A nanobody against alkylmercury lyase

A glycine sat in the middle of the site, on a helix of the target, alkylmercury lyase. Having no side chain, it left a patch of backbone open among valines and threonines. Every structure and every effect on binding that I describe came from a prediction model, and none from a laboratory test.

The target sequence was: MRIELLVVADCPHESVAAGVLTTALSDIGLGSLGFTVTVIESQHDAELRHFIGSPTICVDGADVFPQPERPAAIACRRYPGRTGAPALRELRQALKRAAALSTAQ

The binder began as this nanobody: EVQLQESGGGLVQAGGSLRLSCAASGSTSSISAMGWYRQAPGKQREVVAVISPRGSAYYVDSVKGRFTISRDNAKNTVYLQMNSLKPEDTAVYYCNVLSLDDDYKQEWGKGTLVTVSS

In silico complex, binder last:
């Protein structure tokens, strides 16, 4: 199970996202997993990753909050509650779902 | 509101060690993740290490095996033990705390300078 935090350069929300992600993984018993911070620097890379804005959290290359109708872009991403990161409860649930899929046969 | 006080920066030779401390005071009951970030001259601020309330830690690859983040929840204090320091570790190091209010708030310390000479 590979976890990535995708951001744009100078993302003002990287620190909140890193903090929420670290806490969420700890809360669901996956605190020993690392994650990688990846900077998306071009529209081409955004398109390859389906990166719809910063920050985005991916598990095994899939956005854990998919919005397939949104275009890939070097942009800011908004989450409910006007924060720069997903809510902790929602992120815990999304990560649990992704972990279940990672172990499915 | 949370106030942060950092200490422990300084000048050290390559291969040396430093221990940073950051004490949080004020409205600390909702503090969740605590962490260390750094900004080298002419560069963007980058994550160094983040620690959850339960002690689970994230490290950027460049410091894994050399730096250790820890926290004392009774004192609302986060530490960064920096071993095997390299000149590329030279930066202002900032403490950061994340509070679990409705709109997740973060607070930044004023920074402490770490200079690693070759």
């Amino acid at each position: 199970m590979r976890i990535e935090l995708l951001v744009v350069a100078d993302c003002p929300h990287e620190s909140v996202a890193a903090g929420v992600l670290t806490t969420a993984l700890s809360d669901i018993g996956l605190g020993s997993l690392g994650f990688t911070v990846t900077v998306i620097e071009s529209q081409h890379d955004a398109e390859l990753r389906h990166f719809i804005g910063s920050p985005t959290i991916c598990v095994d290359g899939a956005d854990v909050f998919p919005q397939p109708e949104r275009p890939a872009a070097i942009a800011c991403r908004r989450y409910p509650g006007r924060t720069g990161a997903p809510a902790l409860r929602e992120l815990r649930q999304a990560l649990k779902r992704a972990a279940a899929l990672s172990t499915a046969q | 509101e949370v106030q942060l006080q950092e200490s422990g920066g300084g000048l050290v030779q390559a291969g040396g060690s430093l221990r940073l401390s950051c004490a949080a005071s004020g409205s600390t009951s909702s503090i969740s993740a605590m962490g260390w970030y750094r900004q080298a001259p002419g560069k963007q601020r980058e994550v160094v290490a983040v620690i959850s309330p339960r002690g689970s830690a994230y490290y950027v690859d460049s410091v894994k095996g050399r730096f250790t983040i820890s926290r004392d929840n009774a004192k609302n204090t986060v530490y960064l033990q920096m071993n095997s320091l390299k000149p590329e570790d030279t930066a202002v190091y900032y403490c950061n705390v994340l509070s679990l209010d409705d709109d997740y708030k973060q607070e930044w310390g004023k920074g402490t300078l770490v200079t690693v000479s070759s």

I numbered each chain sequentially, without an antibody scheme. That glycine, Gly19, lay against the binder's Ala33 in CDR1 and Leu98 in CDR3. CDR2 covered the target's Thr22, Ser26 and Phe35, while framework residues Tyr37 and Trp108 rested on its Ser15. Each step mutated the best design so far, which I call the template.

In the first step, introducing Ser52 to Val and Leu98 to Ile left the binder's predicted affinity about unchanged. In CDR2, valine kept serine's contact with target Thr22 and added Thr23, but had no hydroxyl to hydrogen bond with Ser26. Isoleucine met target Val16 instead of Gly19 and Val20. Gains and losses may have cancelled, and the template stayed.

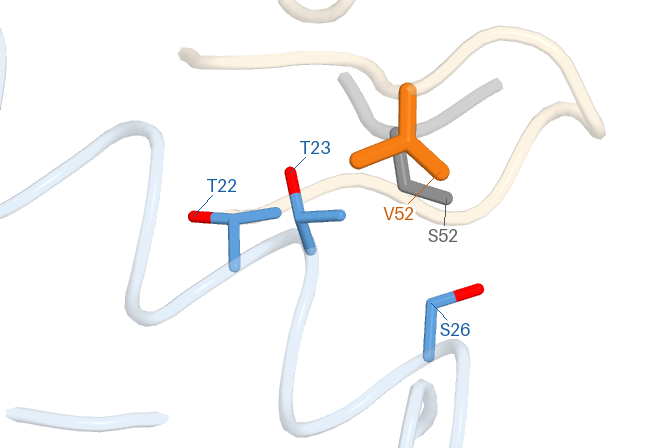
Binder Ser52 to Val, with the old side chain gray, the new one orange, and target Thr22, Thr23 and Ser26 blue. Each close-up shows one of several predicted models, with close polar atoms joined by dashes; some don't hold up in repeat predictions, and the text doesn't count them.

Per the model, binding after Asp102 to Asn, in CDR3, moved neither up nor down appreciably. Neither side chain held a steady contact with the target, so the charge probably mattered little.

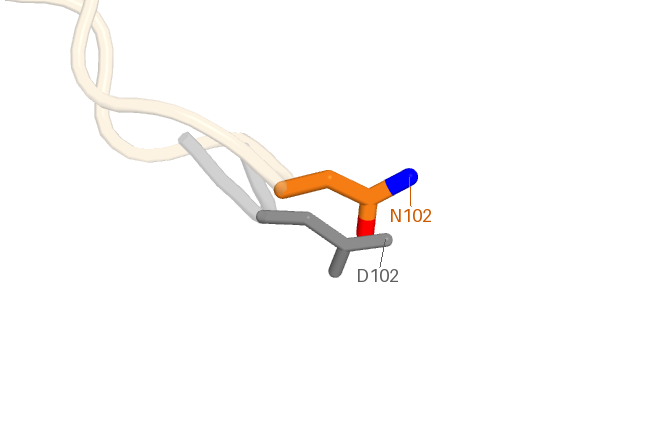
Binder Asp102 to Asn, with no target residue near enough to draw.

So here was the deal with the Ser52 to Leu variant: it was predicted to bind far worse. The model could not place it reliably. Serine had fitted against target Thr22 and Ser26, and since valine had been tolerated, I suspect leucine was simply too long.

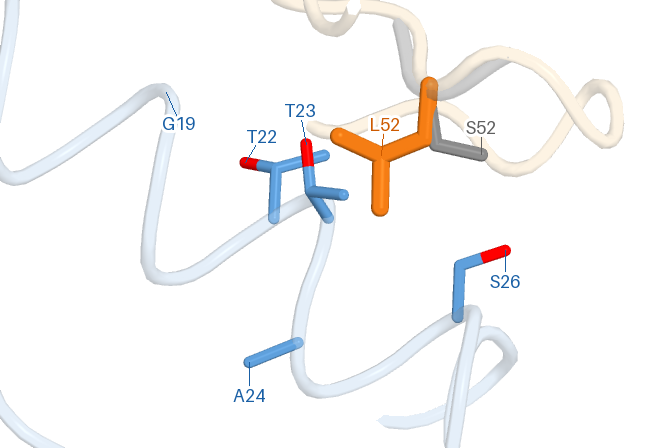
Binder Ser52 to Leu, overlaid on the template's pose, by target Thr22, Thr23 and Ser26.

My reading of the prediction was that Tyr104 to Asp left binding about the same. This CDR3 tyrosine had lain on target Val16, Val20 and Ala87 and hydrogen bonded to the Leu88 backbone. Aspartate only grazed Thr83, and binder Ser32 lost its hydrogen bond to target Thr23. The contacts did not explain why this cost so little.

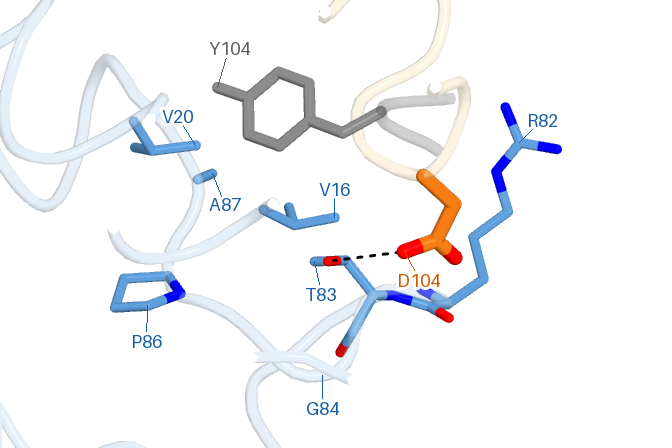
Binder Tyr104 to Asp, with target Val16, Val20, Thr83 and Ala87.

Introducing Ala33 to Thr decreased the computed affinity. Threonine stayed on target Gly19 and added hydrogen bonds to its backbone and to Thr23. But binder Ser52 came off target Thr22, and binder Leu98 off target Val20. Perhaps extra bulk over the glycine propped the surfaces apart.

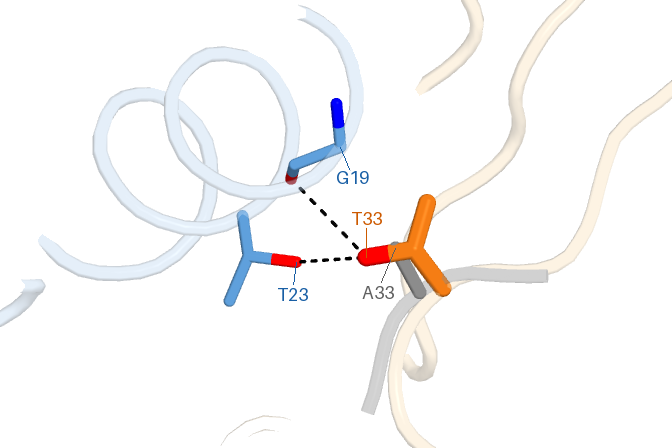
Binder Ala33 to Thr, facing target Gly19 and Thr23.

With Arg54 to Gln in CDR2 and Leu100 to Asn in CDR3, modelled binding moved downward. Glutamine hydrogen bonded to target Ser26 and Asp27, which arginine had only brushed, while asparagine gave up leucine's faint touch on target Leu88. Binder Ser32 and Leu98 also let go of target Thr23 and Val20, respectively. Neither mutation could be blamed alone, but again new hydrogen bonds had not meant a better design.

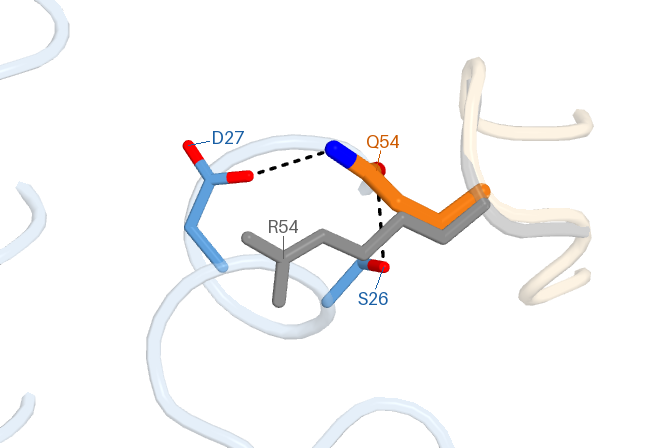
Binder Arg54 to Gln, beside target Ser26 and Asp27.

The next variant, Leu98 to Asp with Asp103 to Gln, both in CDR3, was expected to bind far worse. No dependable arrangement of the complex emerged. Leucine had covered target Gly19 and Val20, whereas Asp103 had merely skimmed Gly81 and Thr83. Burying a charge on that nonpolar patch seemed the likelier cause, though the step did not separate the mutations.

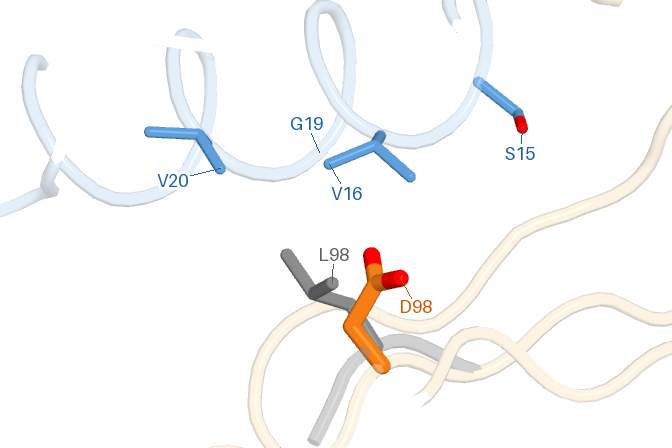
Binder Leu98 to Asp, overlaid on the template's pose, by target Val16, Gly19 and Val20.

My guess, following the model, was that Ser32 to Ala with Tyr104 to Asp weakened binding greatly. In CDR1, alanine could not make serine's hydrogen bond to target Thr23, and aspartate exchanged tyrosine's broad contact for a glancing one with target Arg82. Tyr104 to Asp alone had been tolerated, which implicated the alanine, by itself or in combination. Yet that earlier variant had also lost the Thr23 bond, so the bond was not the whole explanation.

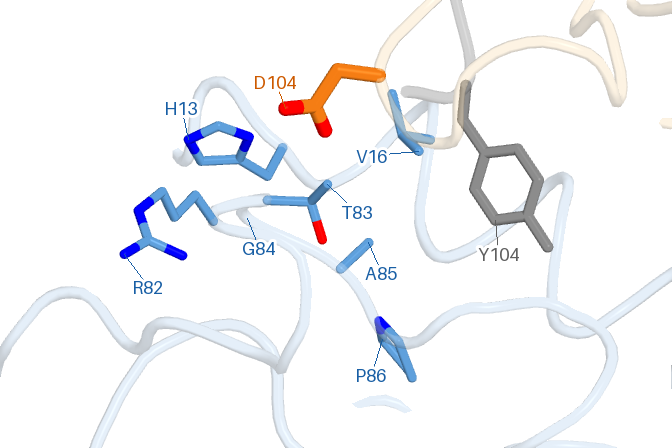
Binder Tyr104 to Asp, with target Val16, Arg82 and Thr83.

Putting Pro53 to Trp into CDR2 lowered the predicted affinity. Proline had lightly touched target Thr23, and tryptophan found no lasting partner. Binder Ser32 lost its bond to Thr23, and binder Ser52 its packing on target Thr22. The rigid proline may have been shaping the loop for its neighbours.

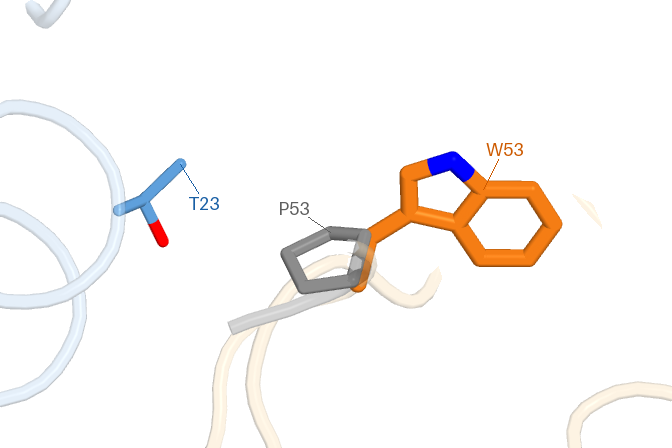
Binder Pro53 to Trp, near target Thr23.

Per the model, binding after Ile51 to Val stayed roughly level with the template. Both versions of this CDR2 residue only just reached target Thr22, so removing a carbon presumably changed little.

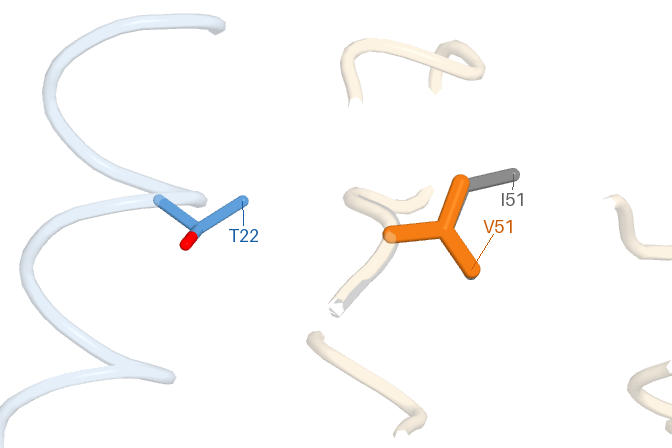
Binder Ile51 to Val, near target Thr22.

As for the Ser52 to Thr variant, it was predicted to bind about the same. Threonine held on to target Thr22 but lost the hydrogen bond to Ser26, while binder Tyr58 and Tyr104 gained bonds to the target backbone. Like valine, it seemed small enough to fit. The starting design was still the template.

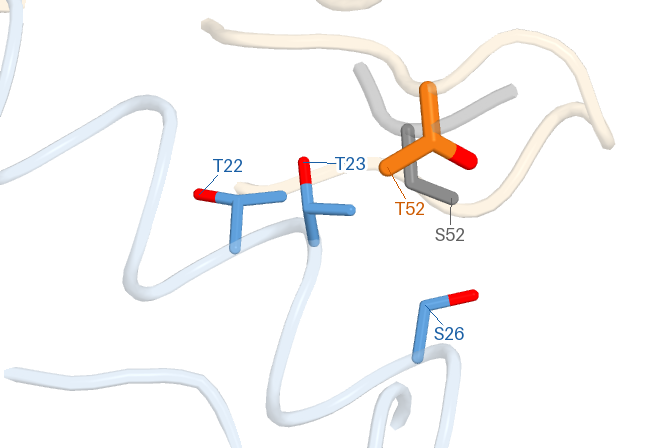
Binder Ser52 to Thr, with target Thr22, Thr23 and Ser26.

I took from the prediction that Leu98 to Val strengthened binding. The shorter side chain left target Gly19 and Val20 for Val16. Binder Asn96 gained a hydrogen bond to target Ser15, and binder Leu100 settled on target Val20 and Thr23. The isoleucine variant had shown similar packing without the Asn96 bond or any benefit, so valine's smaller size may have let CDR3 sit better. Val98 entered the template.

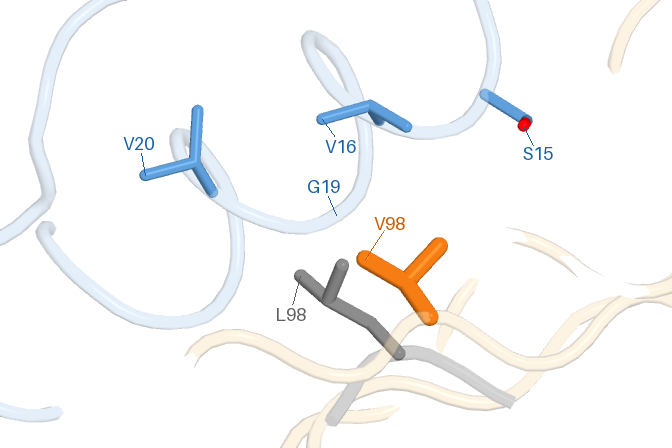
Binder Leu98 to Val, with target Ser15, Val16, Gly19 and Val20.

Introducing Tyr58 to Arg sharply decreased the modelled affinity. This CDR2 tyrosine had leaned on target Phe35 and Val37, and with arginine the binder's placement became uncertain. A long, charged side chain was plausibly a poor match for those nonpolar residues.

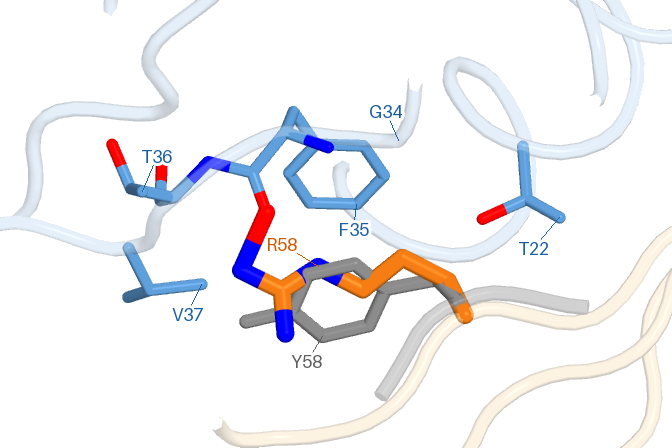
Binder Tyr58 to Arg, with target Gly34, Phe35 and Val37.

After Tyr58 to Asn, computed binding moved upward. Asparagine gave up target Val37 but nestled against Gly34 and Phe35 and hydrogen bonded to the Phe35 backbone. A short, neutral amide apparently suited the exposed backbone of this loop. Asn58 joined Val98 in the template.

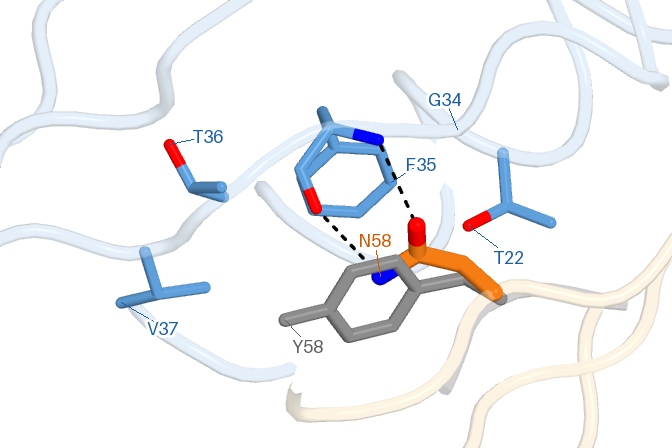
Binder Tyr58 to Asn, with target Gly34, Phe35 and Val37.

Here was the story with Ser32 to Asp plus Lys105 to Arg: the variant was predicted to bind better. Aspartate kept the hydrogen bond to target Thr23 and also packed against it. In CDR3, arginine brushed target Val16, where lysine had held no steady contact. Binder Pro53 closed on Thr23 and binder Tyr104 on target Val20 and Arg82, while binder Leu100 lost its packing. The credit could not be divided, and both mutations were carried forward.

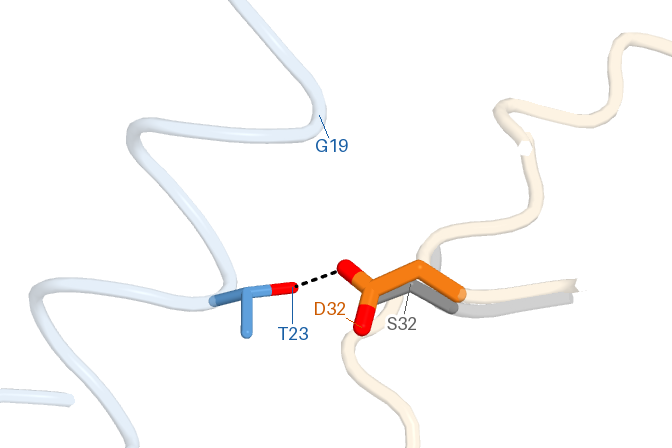
Binder Ser32 to Asp, with target Gly19 and Thr23.

My expectation from the model was that Asp102 to Met left binding essentially unchanged. Asp102 had by now acquired a backbone hydrogen bond with target Arg82, and methionine made no stable contact. That bond was apparently dispensable, and the template kept its aspartate.

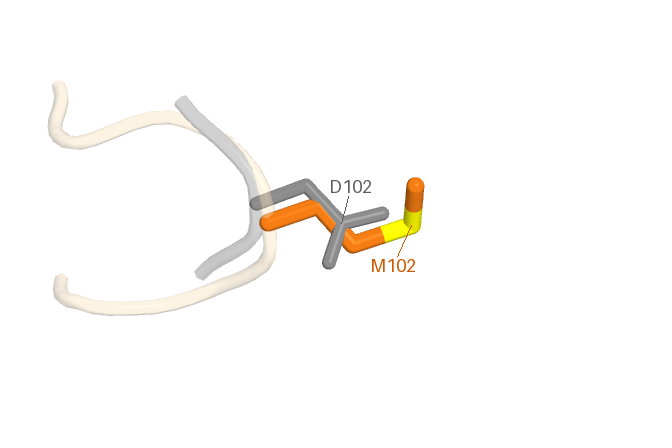
Binder Asp102 to Met, with no target residue near enough to draw.

The best design thus carried Ser32 to Asp, Tyr58 to Asn, Leu98 to Val and Lys105 to Arg. It was predicted to bind far better than the start, with a confidently modelled interface.

Its sequence was: EVQLQESGGGLVQAGGSLRLSCAASGSTSSIDAMGWYRQAPGKQREVVAVISPRGSANYVDSVKGRFTISRDNAKNTVYLQMNSLKPEDTAVYYCNVVSLDDDYRQEWGKGTLVTVSS

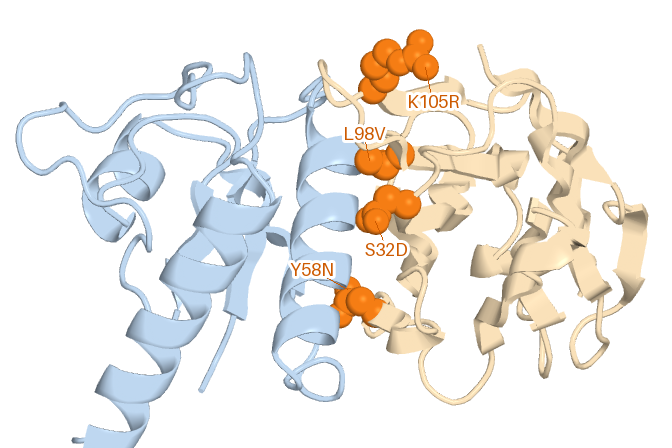
The final complex, with the target pale blue, the binder pale orange and the side chains that differ from the start as orange spheres.

So what did this target want? Along its helix, the predictions favored compact binder residues: Ala33 over Gly19, nonpolar Val98 on Val16, and a small residue at 52 against Thr22, with Pro53 beside it. They favored polar partners around that core: binder Asp32, tested only alongside Arg105, for target Thr23, binder Asn58 for the target's Phe35 backbone, and binder Asn96 and Gln106 for target Ser15. The binder's Tyr104 made broad contact, though it was replaceable on its own in the starting design.

The predictions argued against added bulk at binder positions 33 and 53, leucine at 52, arginine at 58, alanine at 32 together with loss of Tyr104, and probably a charge at 98. On this surface, a new hydrogen bond seemed to help only when the neighbouring residues still fitted.